# Side-chain swaps in a minibinder for CheW

The target is the chemotaxis protein CheW from Myxococcia.

Target sequence: MSAFRQLCSFRVGDHLFGLDIERVQEILLPPPLTRVPGAPPEVAGLLNLRGQIVPAIDLRRRLDLPDGTAPADAPHVVLRGDDGAVSLRVDAIGDIIPFEQSDLAPLPDNLRGPLRSLLLGVHALPDRLLLVLSADAVVDGLAPTSSASASPSFPVISQESR

Starting binder sequence: GFKYYGISENIILLELESKEEAEEYVRRINEYKDELPGVQMLIFSLNGRVFLIIVAPDPSKMERAMELLDEIEEKLRKERQ

The predicted pose of the binder on its target:
Amino acid sequence: MSAFRQLCSFRVGDHLFGLDIERVQEILLPPPLTRVPGAPPEVAGLLNLRGQIVPAIDLRRRLDLPDGTAPADAPHVVLRGDDGAVSLRVDAIGDIIPFEQSDLAPLPDNLRGPLRSLLLGVHALPDRLLLVLSADAVVDGLAPTSSASASPSFPVISQESR
Amino acid sequence: GFKYYGISENIILLELESKEEAEEYVRRINEYKDELPGVQMLIFSLNGRVFLIIVAPDPSKMERAMELLDEIEEKLRKERQ
Repeated sequence: MSAFRQLCSFRVGDHLFGLDIERVQEILLPPPLTRVPGAPPEVAGLLNLRGQIVPAIDLRRRLDLPDGTAPADAPHVVLRGDDGAVSLRVDAIGDIIPFEQSDLAPLPDNLRGPLRSLLLGVHALPDRLLLVLSADAVVDGLAPTSSASASPSFPVISQESR
Repeated sequence: GFKYYGISENIILLELESKEEAEEYVRRINEYKDELPGVQMLIFSLNGRVFLIIVAPDPSKMERAMELLDEIEEKLRKERQ
């Protein structure tokens, strides 16, 4: 059928990732997050996107990458989904990368761990590899449900000056 | 029933046995929505575990939501006997 033709690229740690731009709803500059006490470490928090609660996922933790802290200005890649949006916190947004399915190469043999199950393959760029993520695999088991009150009264717990 | 319970100022986190159970709690809480203006709920699964997050706008809605969770659990237990 159709192969996706453009990747939204972003960095997490030392790696450049990309995923199908058609799965990207929008990019958010550092949104206010509300912490969820007791939540799994992959859950960075909750954000309010135009009145809807959206779970924010720490992509570094989701990918089981080496320890590190997202920068204070970490942007988000919001993915659209049938059951609602999911936000991915990343270290930095990169370029939109042209991509043909024939550009997708097999994963390197030395790539191990949970990261392998989340990737479709790699794409060679002139100066580095781009790791092509499966948007579906990244959000598997993380799909929100539209379940509750229609009132958009999510509390904002943030600084007083904006 | 629910197995895990985290509380902050505005947020309740529950772990439930299945997505179907979490959806049933949400349906039952929505029967009381007039008492819970501004309360929002989110179900998500991670690594085979199912969670329900409840976000309340103020402490009185927080307390009411917690009371309702207990009442709903009791009613569901009786209905399933």

All structures and binding outcomes here come from computation, not from measurement.

## I to S at position 43 and L to Y at position 46

Swapping I to S at position 43 and L to Y at position 46 gives a poorer predicted binder than the starting design, which remains the baseline. Both sit on the binder's third strand, where I43 rests against target T145 and L46 against target P40 and E42. The candidate cannot be placed reliably on the target. Serine removes nonpolar surface and tyrosine adds bulk, so either could be responsible.

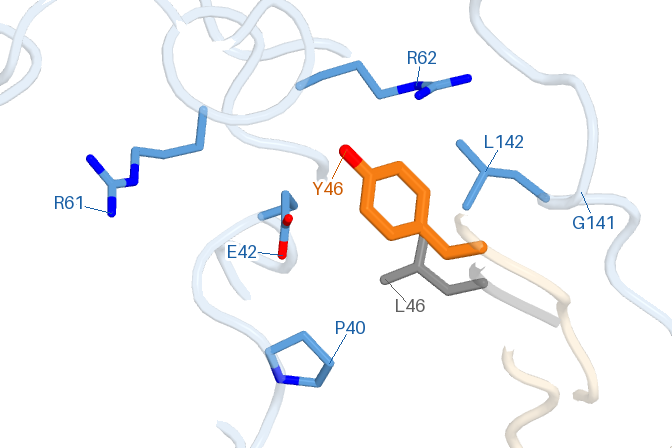
L to Y at position 46 near target P40, E42 and R62, with the old side chain gray, the new one orange and target residues blue. Dashes in these pictures mark polar contacts in a single prediction; the text counts only contacts that most of the models share.

## V to A at position 26

With V to A at position 26, the candidate ranks about level with the baseline and is not kept. V26, in the first helix, only grazes target S147, and alanine makes no lasting contact. The binder shifts and its S45 loses both packing and a backbone hydrogen bond with target G141, which suggests that this link is dispensable.

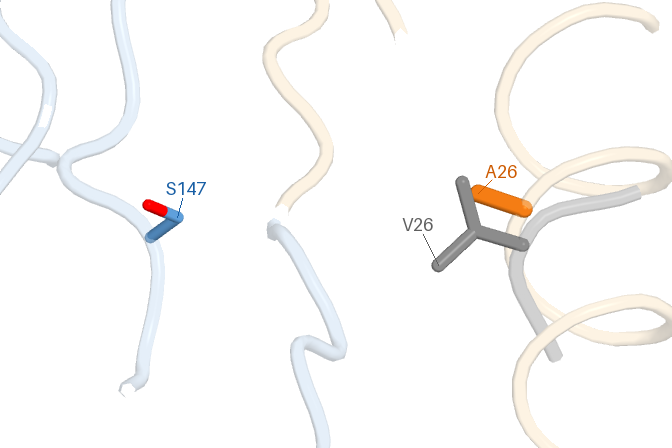
V to A at position 26, beside target S147.

## I to L at position 53

The swap of I to L at position 53 comes out behind in the prediction and is dropped. Binder I53, on the fourth strand, lies against target V36 and L46; with leucine, no dependable binding arrangement emerges. The two side chains are equal in size and similarly nonpolar, so this patch probably depends on the shape of isoleucine, or on the preference of its β-branched side chain for strands.

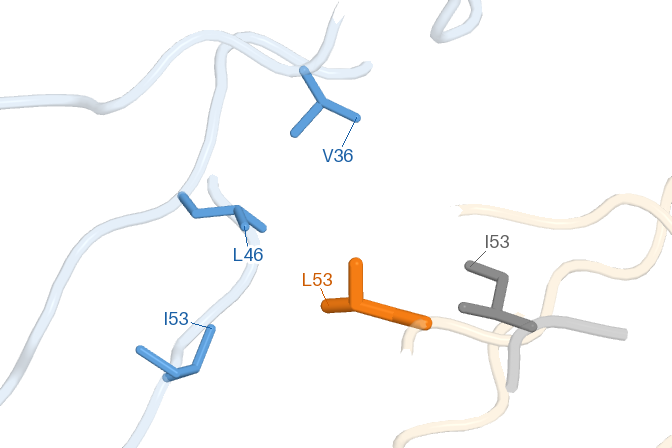
I to L at binder position 53, with target V36, L46 and I53.

## Y to R at position 4 and V to A at position 39

Pairing Y to R at position 4 with V to A at position 39 leaves the prediction essentially unchanged, and the baseline stands. Neither residue at position 4, on the first strand, engages the target steadily, while loop position 39 gives up a faint contact with target S153. Binder Q40 gains a hydrogen bond to the backbone of target G51, with no evident net benefit.

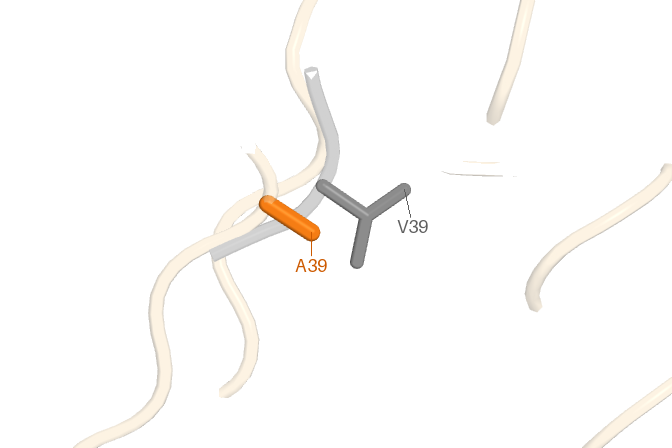
V to A at position 39, with no target residue near enough to show.

## M to L at position 41

M to L at position 41 ranks about the same as the baseline and is not adopted. On the third strand, methionine skims target T145 and A148. Leucine skims these and S146 as the binder moves, so one marginal set of contacts replaces another.

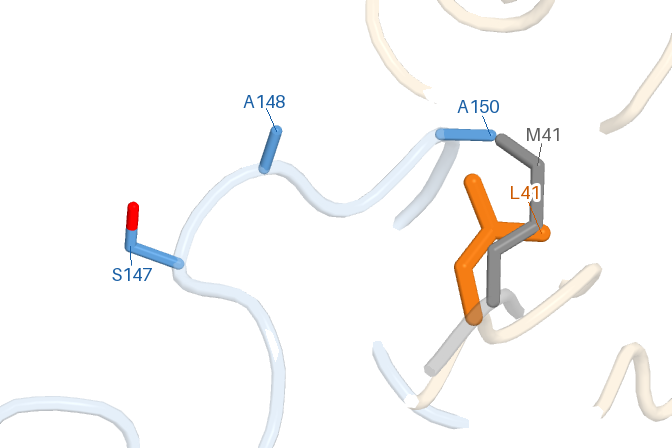
M to L at position 41, near target S147, A148 and A150.

## L to A at position 13 and S to K at position 45

The candidate with L to A at position 13 and S to K at position 45 is expected to be a weaker binder and is set aside. In the baseline, second-strand L13 nestles against target V36 and A39, and third-strand S45 forms a backbone hydrogen bond with target G141. After the swaps, the binder's placement is uncertain. Alanine may leave a hollow in the nonpolar contact, or lysine may fit poorly so near the target backbone; the two effects are not separated.

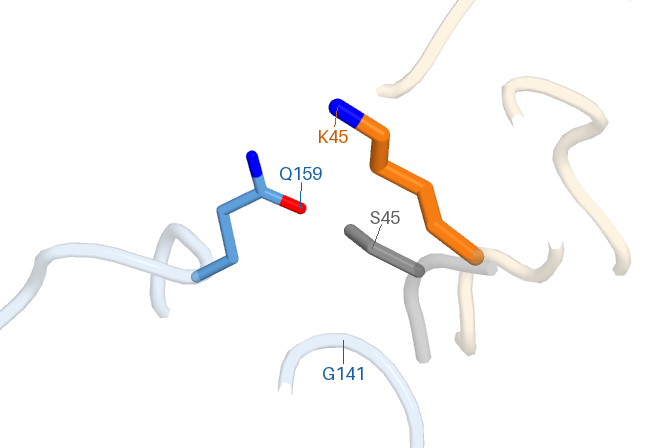
S to K at position 45, with target G141 and Q159.

## M to E at position 41

Changing M to E at position 41 comes out even in the prediction, so methionine stays. The binder shifts, and light contacts with target T145 and A148 become light contacts with T145 and S146. Tolerance of both leucine and a charged residue suggests that this position is peripheral.

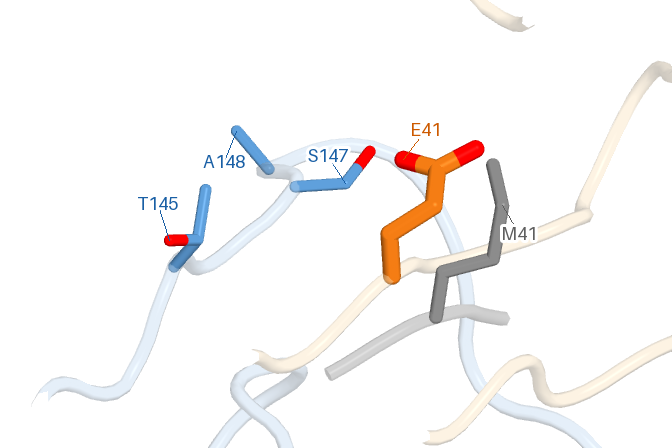
M to E at position 41, near target T145, S147 and A148.

## F to L at position 44

F to L at position 44 yields a better predicted binder, which becomes the baseline. Phenylalanine on the third strand contacts target V43, whereas leucine meets target P55 and L142 in a shifted arrangement. Binder L42 lets go of target P55, and binder Q40 gains a hydrogen bond to the target's G51 backbone. The smaller, still nonpolar side chain may let the sheet settle more comfortably. The Q40 bond alone is an unlikely explanation, since it also appears in an earlier neutral candidate.

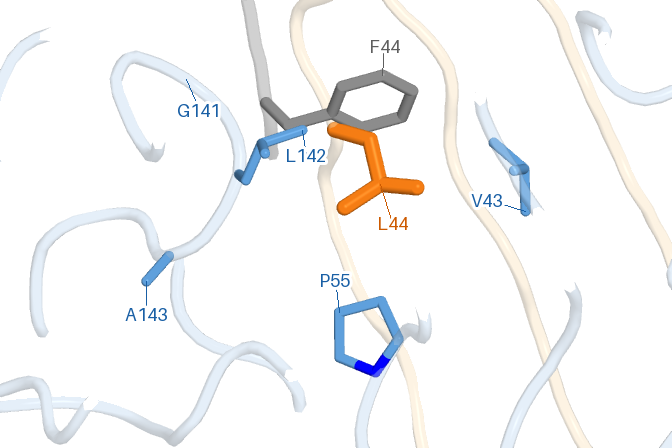
F to L at position 44, among target V43, P55 and L142.

## F to Y at position 2

The candidate carrying F to Y at position 2 ranks alongside the new baseline and is not retained. Although the binder moves, this loop position has no persistent target contact with or without the hydroxyl.

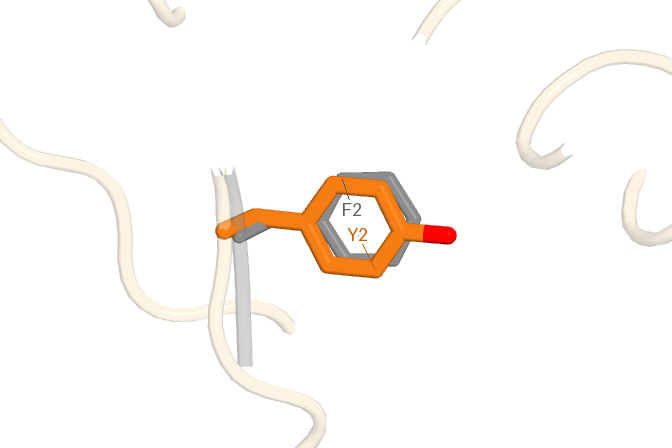
F to Y at position 2, with the old binder overlaid on the new pose and no target residue in range.

## I to W at position 29 and M to N at position 66

Together, I to W at position 29 and M to N at position 66 rank worse, and both are discarded. These positions, in the first and second helices, hold no steady target contact before or after. Yet the binder shifts, and its I53 loses contact with target L46. A bulky tryptophan or a polar asparagine may disturb the binder's own packing and so alter the interface indirectly.

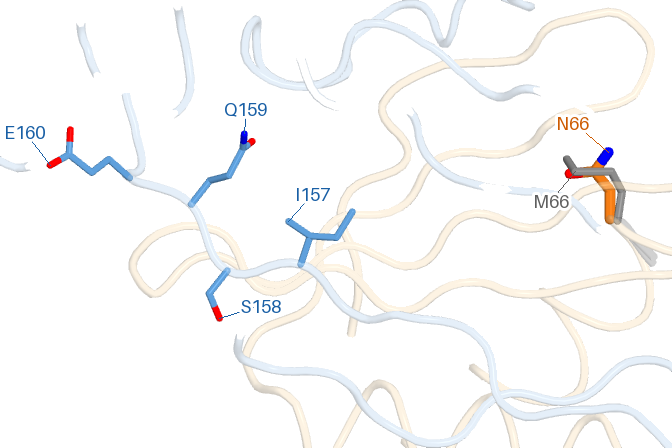
M to N at position 66, with target I157 through E160.

## P to L at position 59

P to L at position 59 makes no real difference to the prediction, and proline is kept. Neither residue at this second-helix site contacts the target consistently. A shift brings binder L42 back against target P55 without improving the ranking.

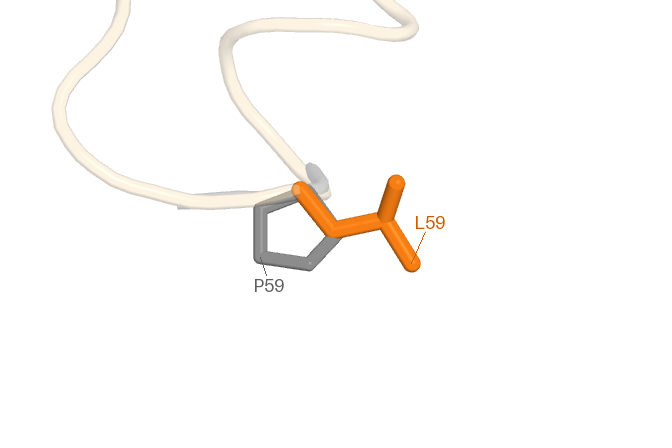
P to L at position 59, with the old binder superimposed on the new pose and no target residue close enough to draw.

## Y to L at position 4 and A to V at position 65

Combining Y to L at position 4 with A to V at position 65 gives a comparable predicted binder, leaving the baseline in place. L4 picks up a glancing contact with target R162, while position 65, in the second helix, still has no stable partner. As the binder moves, its I11 meets target P37 and its L42 meets target P55, but the added packing brings no clear advantage.

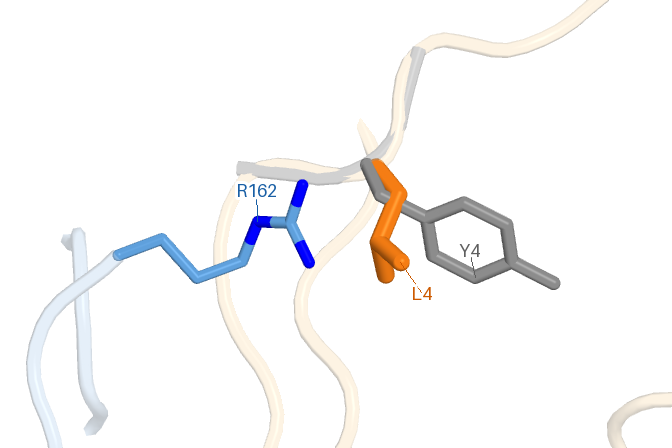
Y to L at position 4 near target R162, with the old binder overlaid on the new pose.

## V to L at position 26

With V to L at position 26, the candidate is expected to bind more weakly, so valine stays. V26 only brushes target S149 in this baseline, whereas leucine presses against target T145 and the binder shifts. Since alanine is tolerated in the starting design, extra bulk may be the difficulty, perhaps nudging the binder from a preferred position.

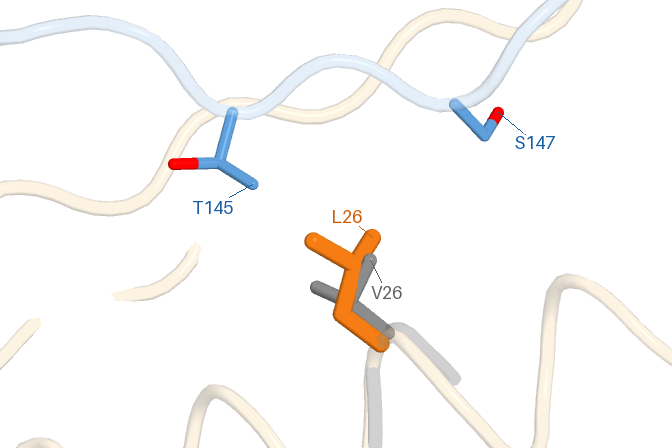
V to L at position 26 near target T145 and S147, with the old binder superimposed on the new pose.

## Y to L at position 5 and E to R at position 23

Y to L at position 5 with E to R at position 23 comes out far ahead in the prediction, and both swaps join the baseline. On the first strand, L5 grazes target P37 and G38 just as tyrosine does. In the first helix, position 23 trades faint contacts with target T145 and A148 for one with A143 as the binder shifts. These contacts do not explain so large a gain, and neither swap can be credited alone.

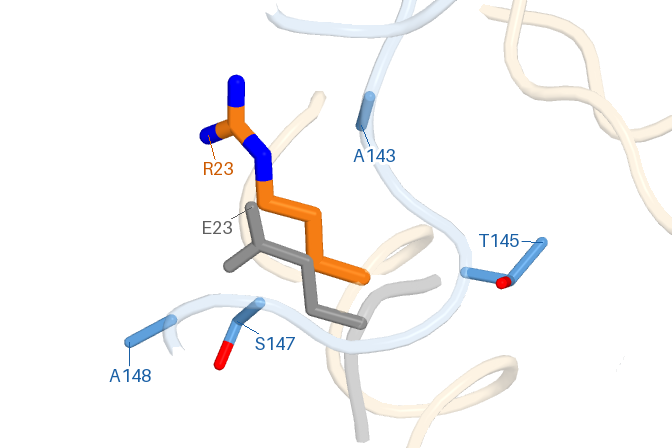
E to R at position 23, with target A143, T145, S147 and A148.

## L to R at position 42

The candidate with L to R at position 42 is expected to be a stronger binder and takes over as the baseline. Leucine, on the third strand, lies against target I53 and F154. Arginine runs along target P55 and G84 and hydrogen-bonds to the backbone of target I53, D83, G84 and A85. Its long stem preserves packing while its guanidinium group suits backbone carbonyls, which plausibly accounts for the gain. In the accompanying shift, binder I11 reaches target L46, and binder L44 leaves target P55 and L142.

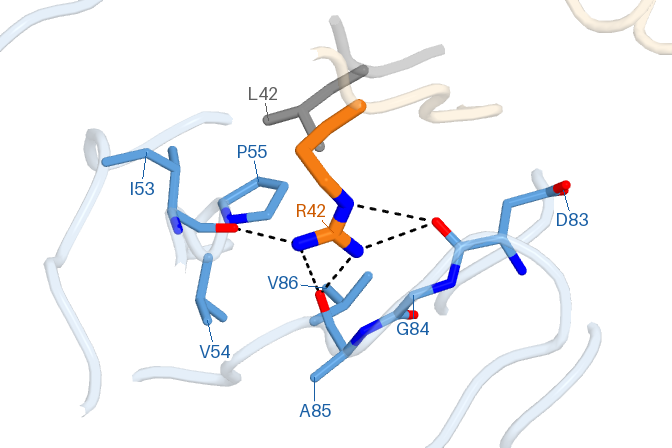
L to R at position 42, among target I53, P55, D83, G84 and A85.

## L to F at position 5

L to F at position 5 ranks far worse, and leucine is retained. Both residues only skim target P37 and G38, so the contacts offer no explanation. Leucine is in the higher-ranked design against both phenylalanine and tyrosine, suggesting that an aromatic ring fits poorly here, though the tyrosine comparison also involves position 23.

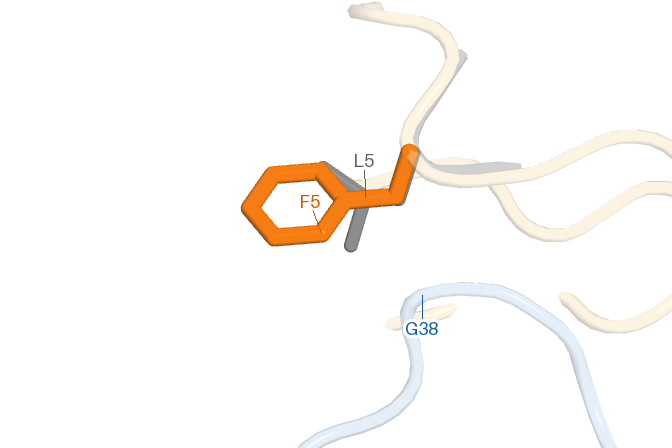
L to F at position 5, beside target G38.

## The resulting design and what CheW favors

The best design overall carries Y to L at position 5, E to R at position 23, L to R at position 42 and F to L at position 44. It ranks far better than the start, and its interface is predicted with confidence.

Final binder sequence: GFKYLGISENIILLELESKEEAREYVRRINEYKDELPGVQMRILSLNGRVFLIIVAPDPSKMERAMELLDEIEEKLRKERQ

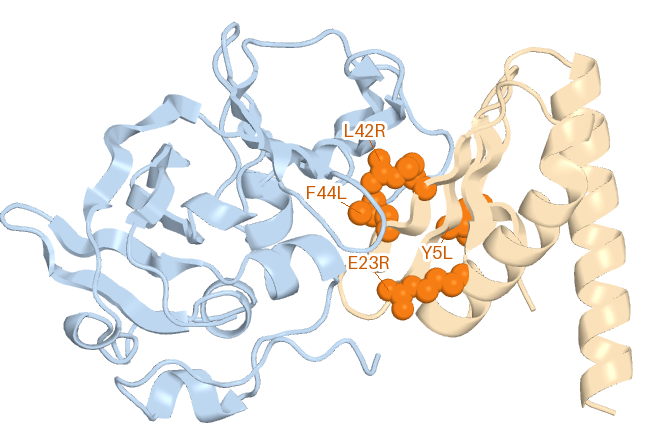
The whole final complex, with the target pale blue, the binder pale orange and side chains that differ from the start as orange spheres.

The predictions favor a largely nonpolar sheet facing the target's V36 to P40 loop and nearby strands. Binder I11 and L13 cover that loop, helped by S8 and F51. Binder I53 meets target L46, binder V55 meets target I53, and binder L44 and L46 meet target I57. Isoleucine is preferred over leucine at binder position 53, and leucine over phenylalanine at 44.

Polar contacts complete the modelled interface. The best supported is arginine at position 42, bonding to the target backbone at I53 and D83 to A85. Binder K19 and R23 form salt bridges with target D83, binder Q40 bonds to the backbone of target G51 and I53, and binder N47 bonds to target E42 and R62, although no candidate isolates these contributions.

The predictions disfavor phenylalanine in place of leucine at binder position 5, and leucine in place of valine at 26. They also argue against the paired swaps tried at 43 and 46, 13 and 45, and 29 and 66, without showing which member matters. Binder positions 2, 4, 39, 41, 59 and 65 tolerate the swaps tried but offer no predicted gain.